Engineer: The target is a resolvase/invertase-type recombinase catalytic domain-containing protein from Eubacteriales.

Target sequence: MVVSGRINRVGFYARMNYTRRNYSQYLPIAEELLNKRFGEKNWDMKVFYEIASGVNPGREQFIRLKAEIESGKIDTVATIKATTIARDWQQFVGFMELCEKHSVPVICVDDSEDAQGQYDVIRQFRQEYFGEGGRA

Starting minibinder: SKEAEEARLEAKLAREQAILAILRRLYNGHRAALESGADTSQENADMIKLLKFEVNAAEEFVDDTKSDLVRLRQ

Folding the sequences together gives this model.
């Protein structure tokens, strides 16, 4: 859809465990993806990078990202894959629910990954398995 | 002791590697069925997405335990 040249404010969340050092390899890939999706001059990216365990909900940059989503400062989240956001389903789903509430899409710079698709499956499964809604 | 902690981490790593091997086998089987056309159902597609998450998570658990062992042995 063609719109006025509104700038998409992208939050790029990158998390590495302590033995992995090189999130910078993803920056050119993310930039190419954002150029393709939004147009070369229609986005701005803020990097939220940390070395932390994906099970730790107290991750500093993760908390900052959530706060900026909640305050309306982020239009799109980019990350590497779903487990970059969180290593367990509960934390991952919680983050995706926050993004959904604020109309913030989540895209993966690794094109073999699909965090949104994974969220959609587990959300549907939770509804069917845990008995949301009546049954005749 | 250092020796007891090393033994604990090695046992943990072995369990995590066994879980990862099982998850990879399941994932690869469902992927192969999709790619060959033997199972193109929505149920198989959904299972592949769930297994991908589990494989990625299990890989990270293995990596973390390996890092813990390296740090302990220094």

Analyst: All structures and outcomes here are a model's predictions, plausible but never measured.

Engineer: The first round makes Asp64→Ser and Arg71→Ile in the binder's second helix. What happens?

Analyst: The pair is expected to hurt badly, so the start remains the running best. Asp64 loses its salt bridge to target Arg87, while Arg71 had only grazed target Tyr18. The model cannot place the variant reliably. The lost bridge is the likelier cause, though this round cannot separate the two.

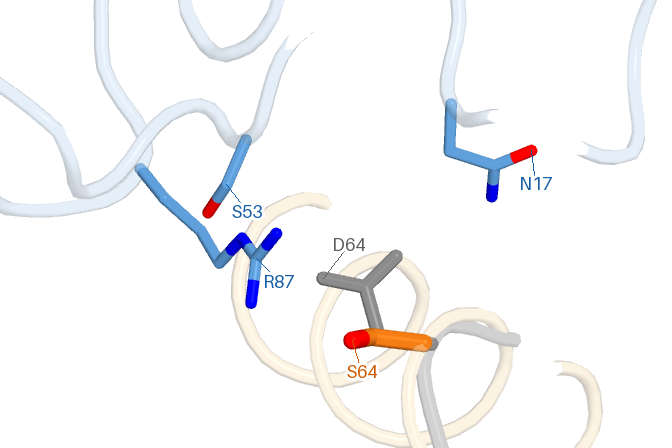
Asp64→Ser overlaid on the earlier pose, with the old side chain gray, the new one orange, and target Asn17, Ser53 and Arg87 blue. In every panel, a dashed line is a polar contact in that particular model; the discussion ignores those that don't recur across predictions.

Engineer: What about Lys49→Gly with Phe53→His?

Analyst: Binding is far less likely, by the model, and no dependable pose emerges. Lys49 had paired with target Asp114, and Phe53 had nestled among target Ala82, Thr83, Arg87, Asp88, Trp89 and Phe92. Glycine may loosen the helix, and polar histidine may suit that partly aromatic pocket poorly.

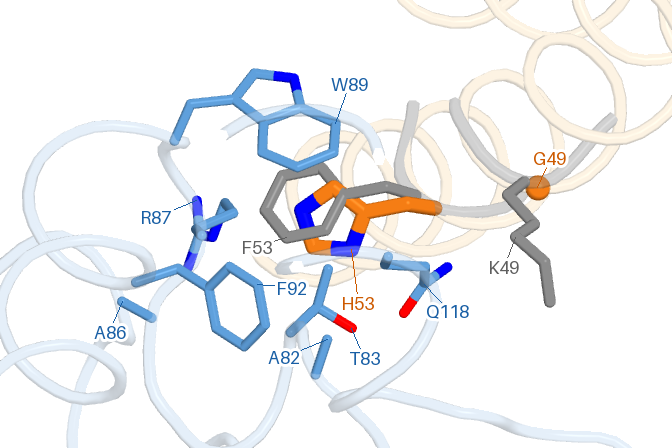
Phe53→His and Lys49→Gly on the earlier pose, near target Trp89, Phe92 and Gln118.

Engineer: And Lys49→Leu alone?

Analyst: That is expected to help, and it becomes the running best. Leucine gives up the salt bridge to target Asp114 but keeps the packing on Gly117 and Val121 and the backbone hydrogen bond to Gln118, which it now also rests against. Nonpolar packing on this target helix seems worth more than the charge pair.

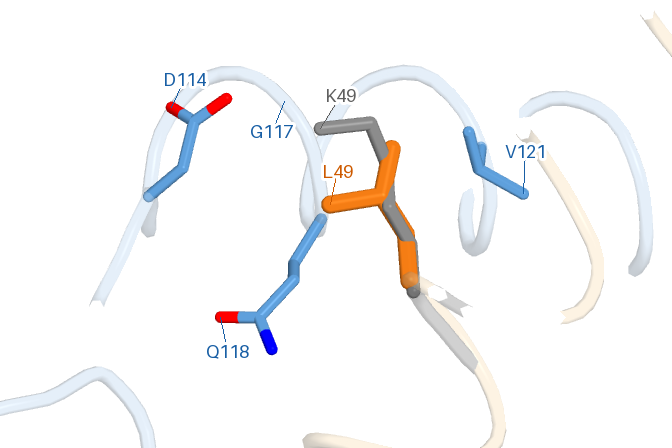
Lys49→Leu beside target Asp114, Gly117, Gln118 and Val121.

Engineer: With Leu49 carried forward, how do Asn56→Tyr and Asp63→Tyr fare?

Analyst: They are expected to hurt severely, leaving the binder's placement uncertain. Asn56 had leaned on target Thr83 and hydrogen-bonded to Glu113, whereas Asp63 only skimmed target Asn17 and Thr19. Either large ring might be hard to accommodate.

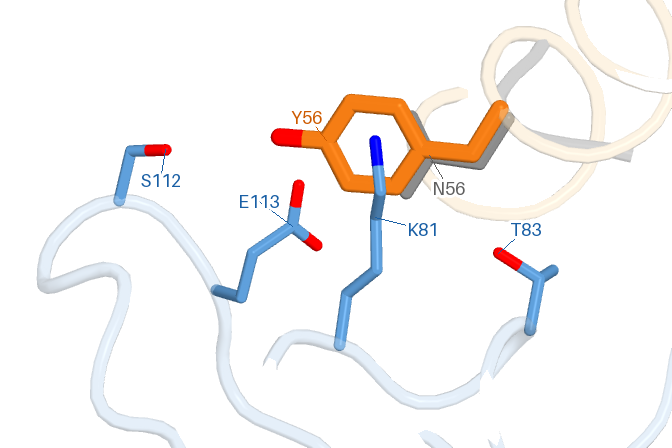
Asn56→Tyr on the earlier pose, near target Lys81, Thr83 and Glu113.

Engineer: What do Lys52→His and Glu54→Tyr do?

Analyst: By the model, they make binding much less likely. Position 52 trades its salt bridge with target Glu113 for a hydrogen bond and packing. Position 54 loses its hydrogen bond to target Trp89, and binder Leu50 comes away from target Val121. These losses probably add up.

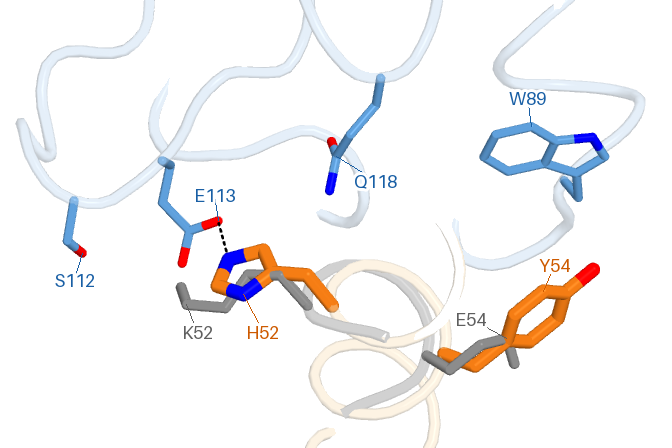
Lys52→His and Glu54→Tyr with target Trp89 and Glu113.

Engineer: How about Glu60→Asp?

Analyst: It is expected to hurt a great deal. Glu60 bridges target Arg15 and Arg87. The shorter aspartate keeps Arg87 but exchanges Arg15 for a salt bridge to target Lys81 and a hydrogen bond to Thr83. Reaching Arg15 may be what matters.

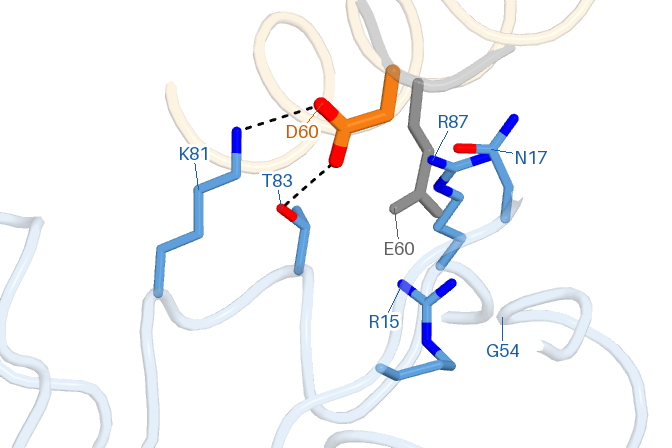
Glu60→Asp among target Arg15, Lys81, Thr83 and Arg87.

Engineer: And Leu49→Tyr with Phe61→Leu?

Analyst: This design is far less likely to bind, by the model, and has no trustworthy pose. Leu49 had lain along target Gly117, Gln118 and Val121, and Phe61 against target Val55 and Arg87. Tyrosine may be too bulky there, but neither substitution is isolated.

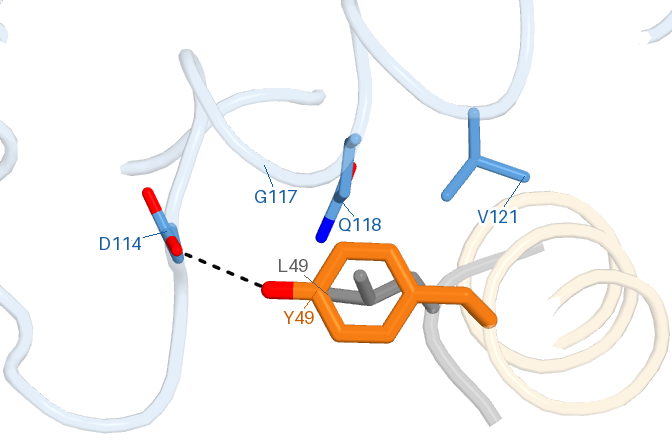
Leu49→Tyr beside target Gly117, Gln118 and Val121.

Engineer: What comes of Glu54→Asp with Phe61→Tyr?

Analyst: Predicted binding is about the same, so neither is kept. Asp54 still hydrogen-bonds to target Trp89, and Tyr61 still covers target Val55 and Arg87. Binder Ala57 also settles against that arginine. Both replacements apparently preserve the relevant chemistry.

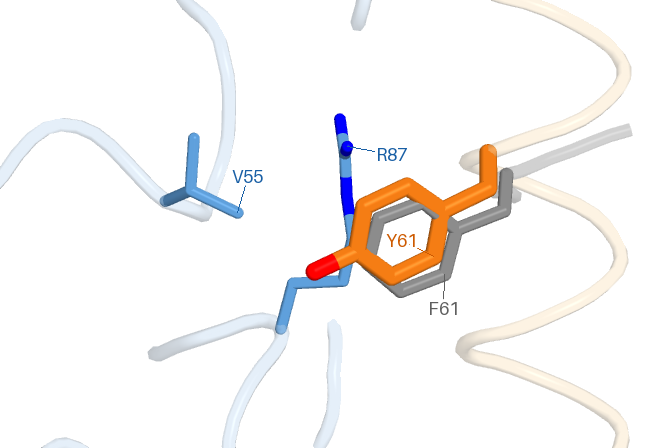
Phe61→Tyr with target Val55 and Arg87.

Engineer: And Ala32→Lys, in the binder's first helix?

Analyst: Little change is expected, and it is not carried forward. Neither side chain makes lasting contact with the target.

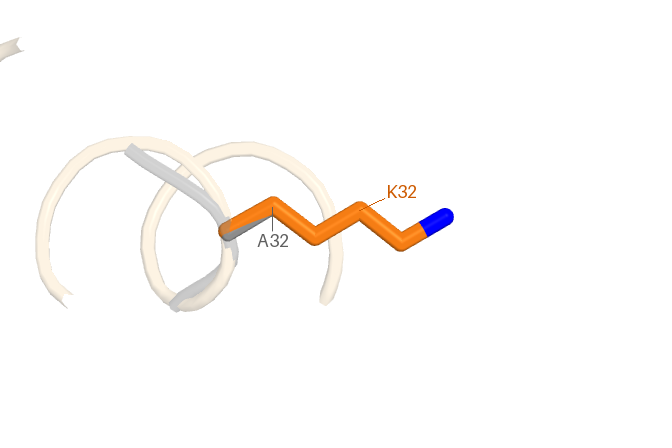
Ala32→Lys, with no target residue close enough to draw.

Engineer: How does Asn56→Tyr do with Asp63→Thr?

Analyst: The combination is expected to hurt greatly, and the model finds no convincing complex. Tyrosine again displaces the small side chain beside target Thr83 and Glu113. Crowding is plausible, but both rounds with Tyr56 also remove the binder's Asp63.

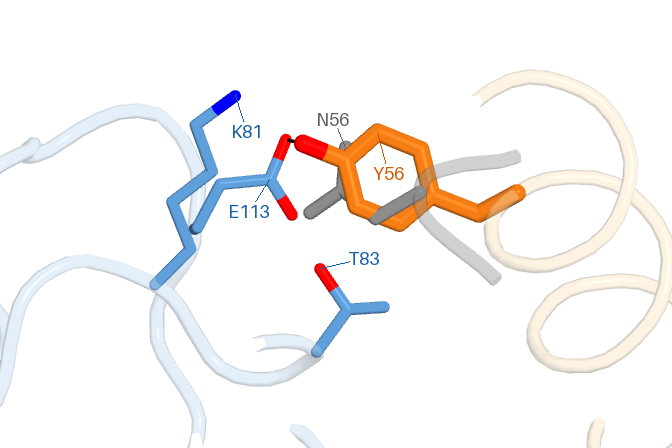
Asn56→Tyr near target Lys81, Thr83 and Glu113.

Engineer: Then what about Asp63→Val by itself?

Analyst: That alone makes binding much less likely, by the model. The faint contact with target Asn17 and Thr19 disappears, and binder Phe53 leaves target Asp88, while binder Glu60 and Asp64 gain contacts with target Thr83 and Asn17, respectively. These shifts hardly explain so large a drop. Losing the acid could also account for both Tyr56 results.

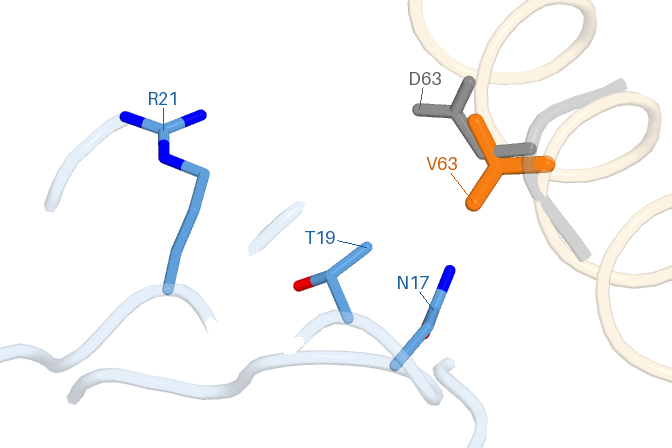
Asp63→Val near target Asn17, Thr19 and Arg21.

Engineer: And Asp64→Ser on its own?

Analyst: It is expected to hurt badly, with no reliable placement. In the running best, Asp64 hydrogen-bonds to target Asn17 and forms a salt bridge with Arg87. Neutral serine cannot supply that bridge, which suggests this substitution was enough to spoil the first round.

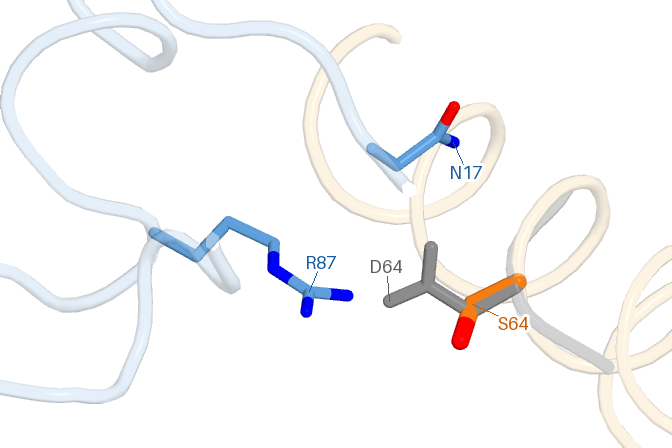
Asp64→Ser on the earlier pose, with target Asn17 and Arg87.

Engineer: What does Ser67→His do?

Analyst: The design is about as likely to bind, by the model, so serine stays. Serine brushes target Tyr18 and Thr19, while histidine rests on Tyr18, and binder Ala57 meets target Arg87. The extra packing seems to add little.

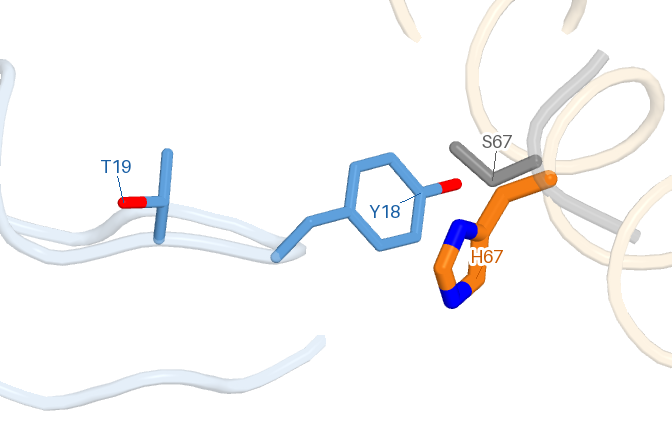
Ser67→His beside target Tyr18 and Thr19.

Engineer: How about Phe53→Leu with Asn56→Asp?

Analyst: Together they are expected to hurt severely, and the pose becomes uncertain. Phe53 had filled the target pocket around Trp89 and Phe92, reaching Gln118 and Ile122. Leucine may underfill it, while Asp56 would put an acid near target Glu113. This round cannot apportion the effect.

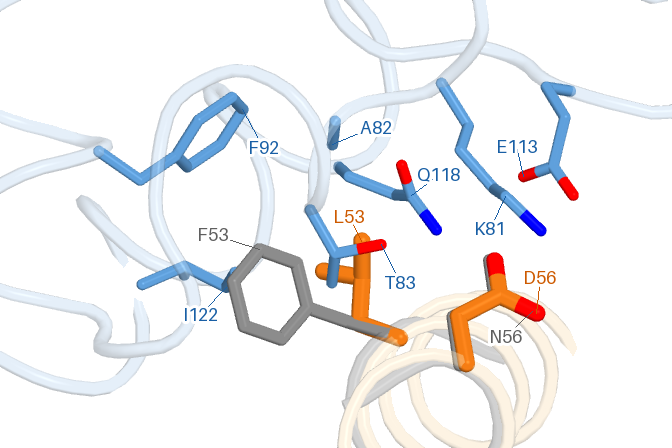
Phe53→Leu and Asn56→Asp on the earlier pose, near target Thr83, Phe92, Glu113 and Ile122.

Engineer: And Ala57→Leu with Glu60→Met?

Analyst: Binding becomes far less likely, by the model, which cannot settle on a complex. Methionine cannot form Glu60's salt bridges to target Arg15 and Arg87. Leucine may also crowd target Thr83 and Arg87, which Ala57 touched only lightly.

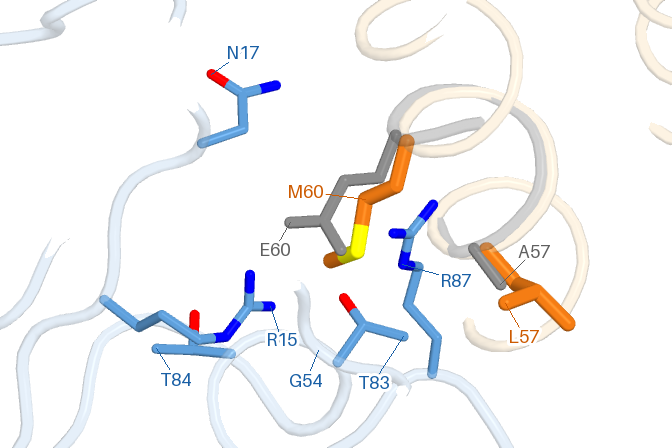
Glu60→Met and Ala57→Leu on the earlier pose, near target Arg15, Thr83 and Arg87.

Engineer: What about Leu49→Thr with Phe61→Tyr?

Analyst: No real difference is expected, and the running best stands. Thr49 keeps packing on target Gln118 and Val121 but loses Gly117 and the backbone hydrogen bond. Tyr61 keeps only target Arg87. New contacts may compensate: binder Leu50 reaches target Phe125, and binder Asp63 engages target Asn17 and Arg20.

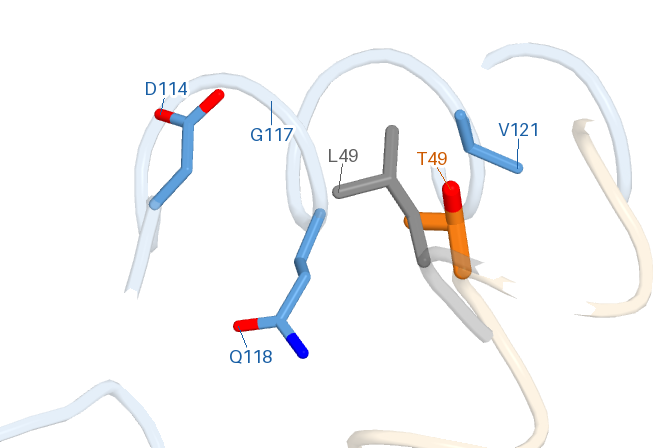
Leu49→Thr beside target Gly117, Gln118 and Val121.

Engineer: How do Asn56→Asp and Phe61→Asn fare?

Analyst: This design is more likely to bind, by the model, and becomes the running best. Asn61 gives up target Val55 but adds a hydrogen bond to Arg87. Asp56 rests on target Lys81 and Thr83, where the lysine may offset its unfavorable closeness to Glu113, formerly a hydrogen-bond partner. Binder Lys52 also nears the like-charged target Lys81, while binder Ala57 packs against target Arg87 and binder Asp63 hydrogen-bonds to target Asn17. Neither substitution earns the credit alone, but tolerance of Asp56 here points to Phe53→Leu as the earlier problem.

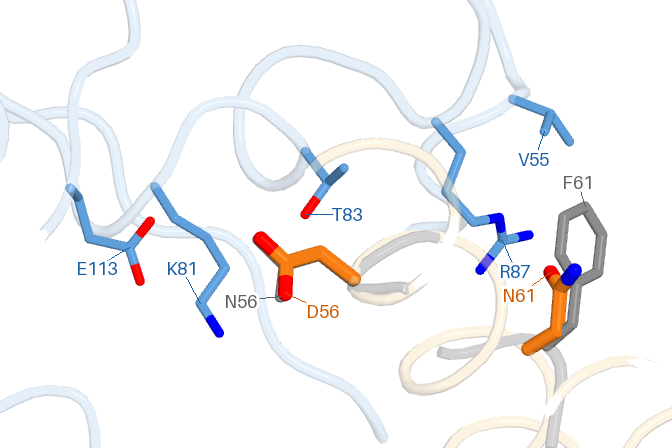
Asn56→Asp and Phe61→Asn with target Val55, Lys81, Thr83, Arg87 and Glu113.

Engineer: Keeping those, what does Glu16→Asp do?

Analyst: It is expected to be neutral and is not kept. This position on the binder's first helix has no persistent target contact with either acid.

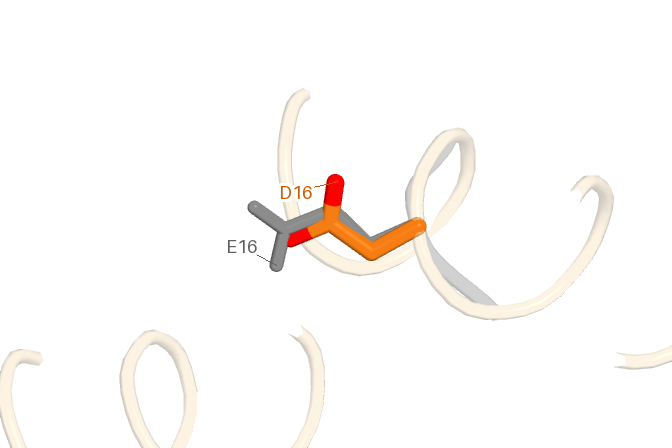
Glu16→Asp, with no target residue near enough to show.

Engineer: And Glu60→Asp with Asn61→Met?

Analyst: Predicted binding holds about level, so the running best is unchanged. Met61 lies against target Arg87 without the hydrogen bond. This time Asp60 bridges both target Arg15 and Arg87, which fits the idea that the shorter acid is tolerated when its surroundings let it reach Arg15.

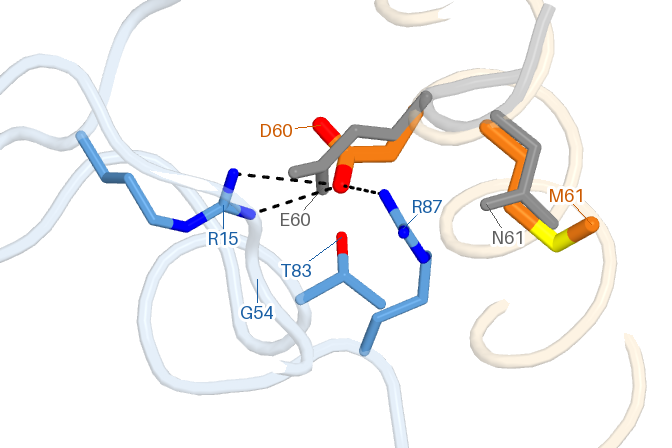
Glu60→Asp and Asn61→Met near target Arg15, Thr83 and Arg87.

Engineer: Which design is best overall?

Analyst: The one carrying Lys49→Leu, Asn56→Asp and Phe61→Asn. By the model, it is more likely to bind than the start, and its interface is predicted with confidence.

Final sequence: SKEAEEARLEAKLAREQAILAILRRLYNGHRAALESGADTSQENADMILLLKFEVDAAEENVDDTKSDLVRLRQ

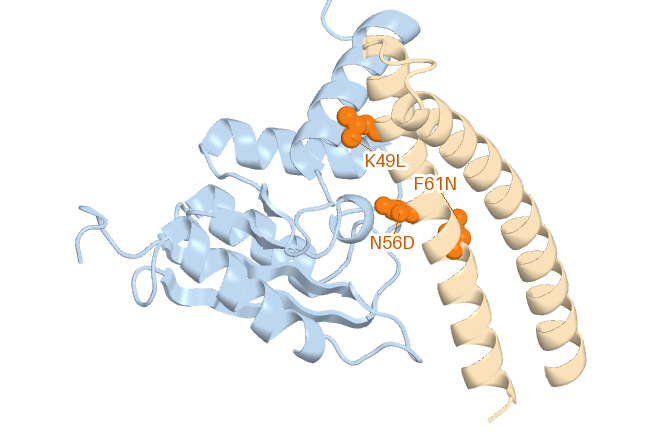
The final complex, with the target pale blue, the binder pale orange and the side chains that differ from the start as orange spheres.

Engineer: What does this target want from a binder?

Analyst: The predictions favor one helix carrying a nonpolar patch followed by an acidic stretch. Binder Phe53 fills the pocket by target Trp89 and Phe92, while binder Leu49 and Leu50 cover target Val121. Alongside, they favor keeping binder Lys52 paired with target Glu113, and an acid at binder position 54 hydrogen-bonded to target Trp89.

In the acidic stretch, binder position 60 should reach both target Arg15 and Arg87, Asp64 should meet target Arg87 and Asn17, and Asp63 should sit by target Asn17 and Arg20. Binder Asp56 and Asn61 are favored as a pair, though position 61 accepts several side chains against target Arg87.

The predictions argue against removing those acids at 60, 63 and 64 and, less certainly because the substitutions came paired, against replacing Phe53, putting glycine or tyrosine at 49, or adding bulk at 56 or 57. The substitutions tried at binder positions 16, 32 and 67 are expected to matter little.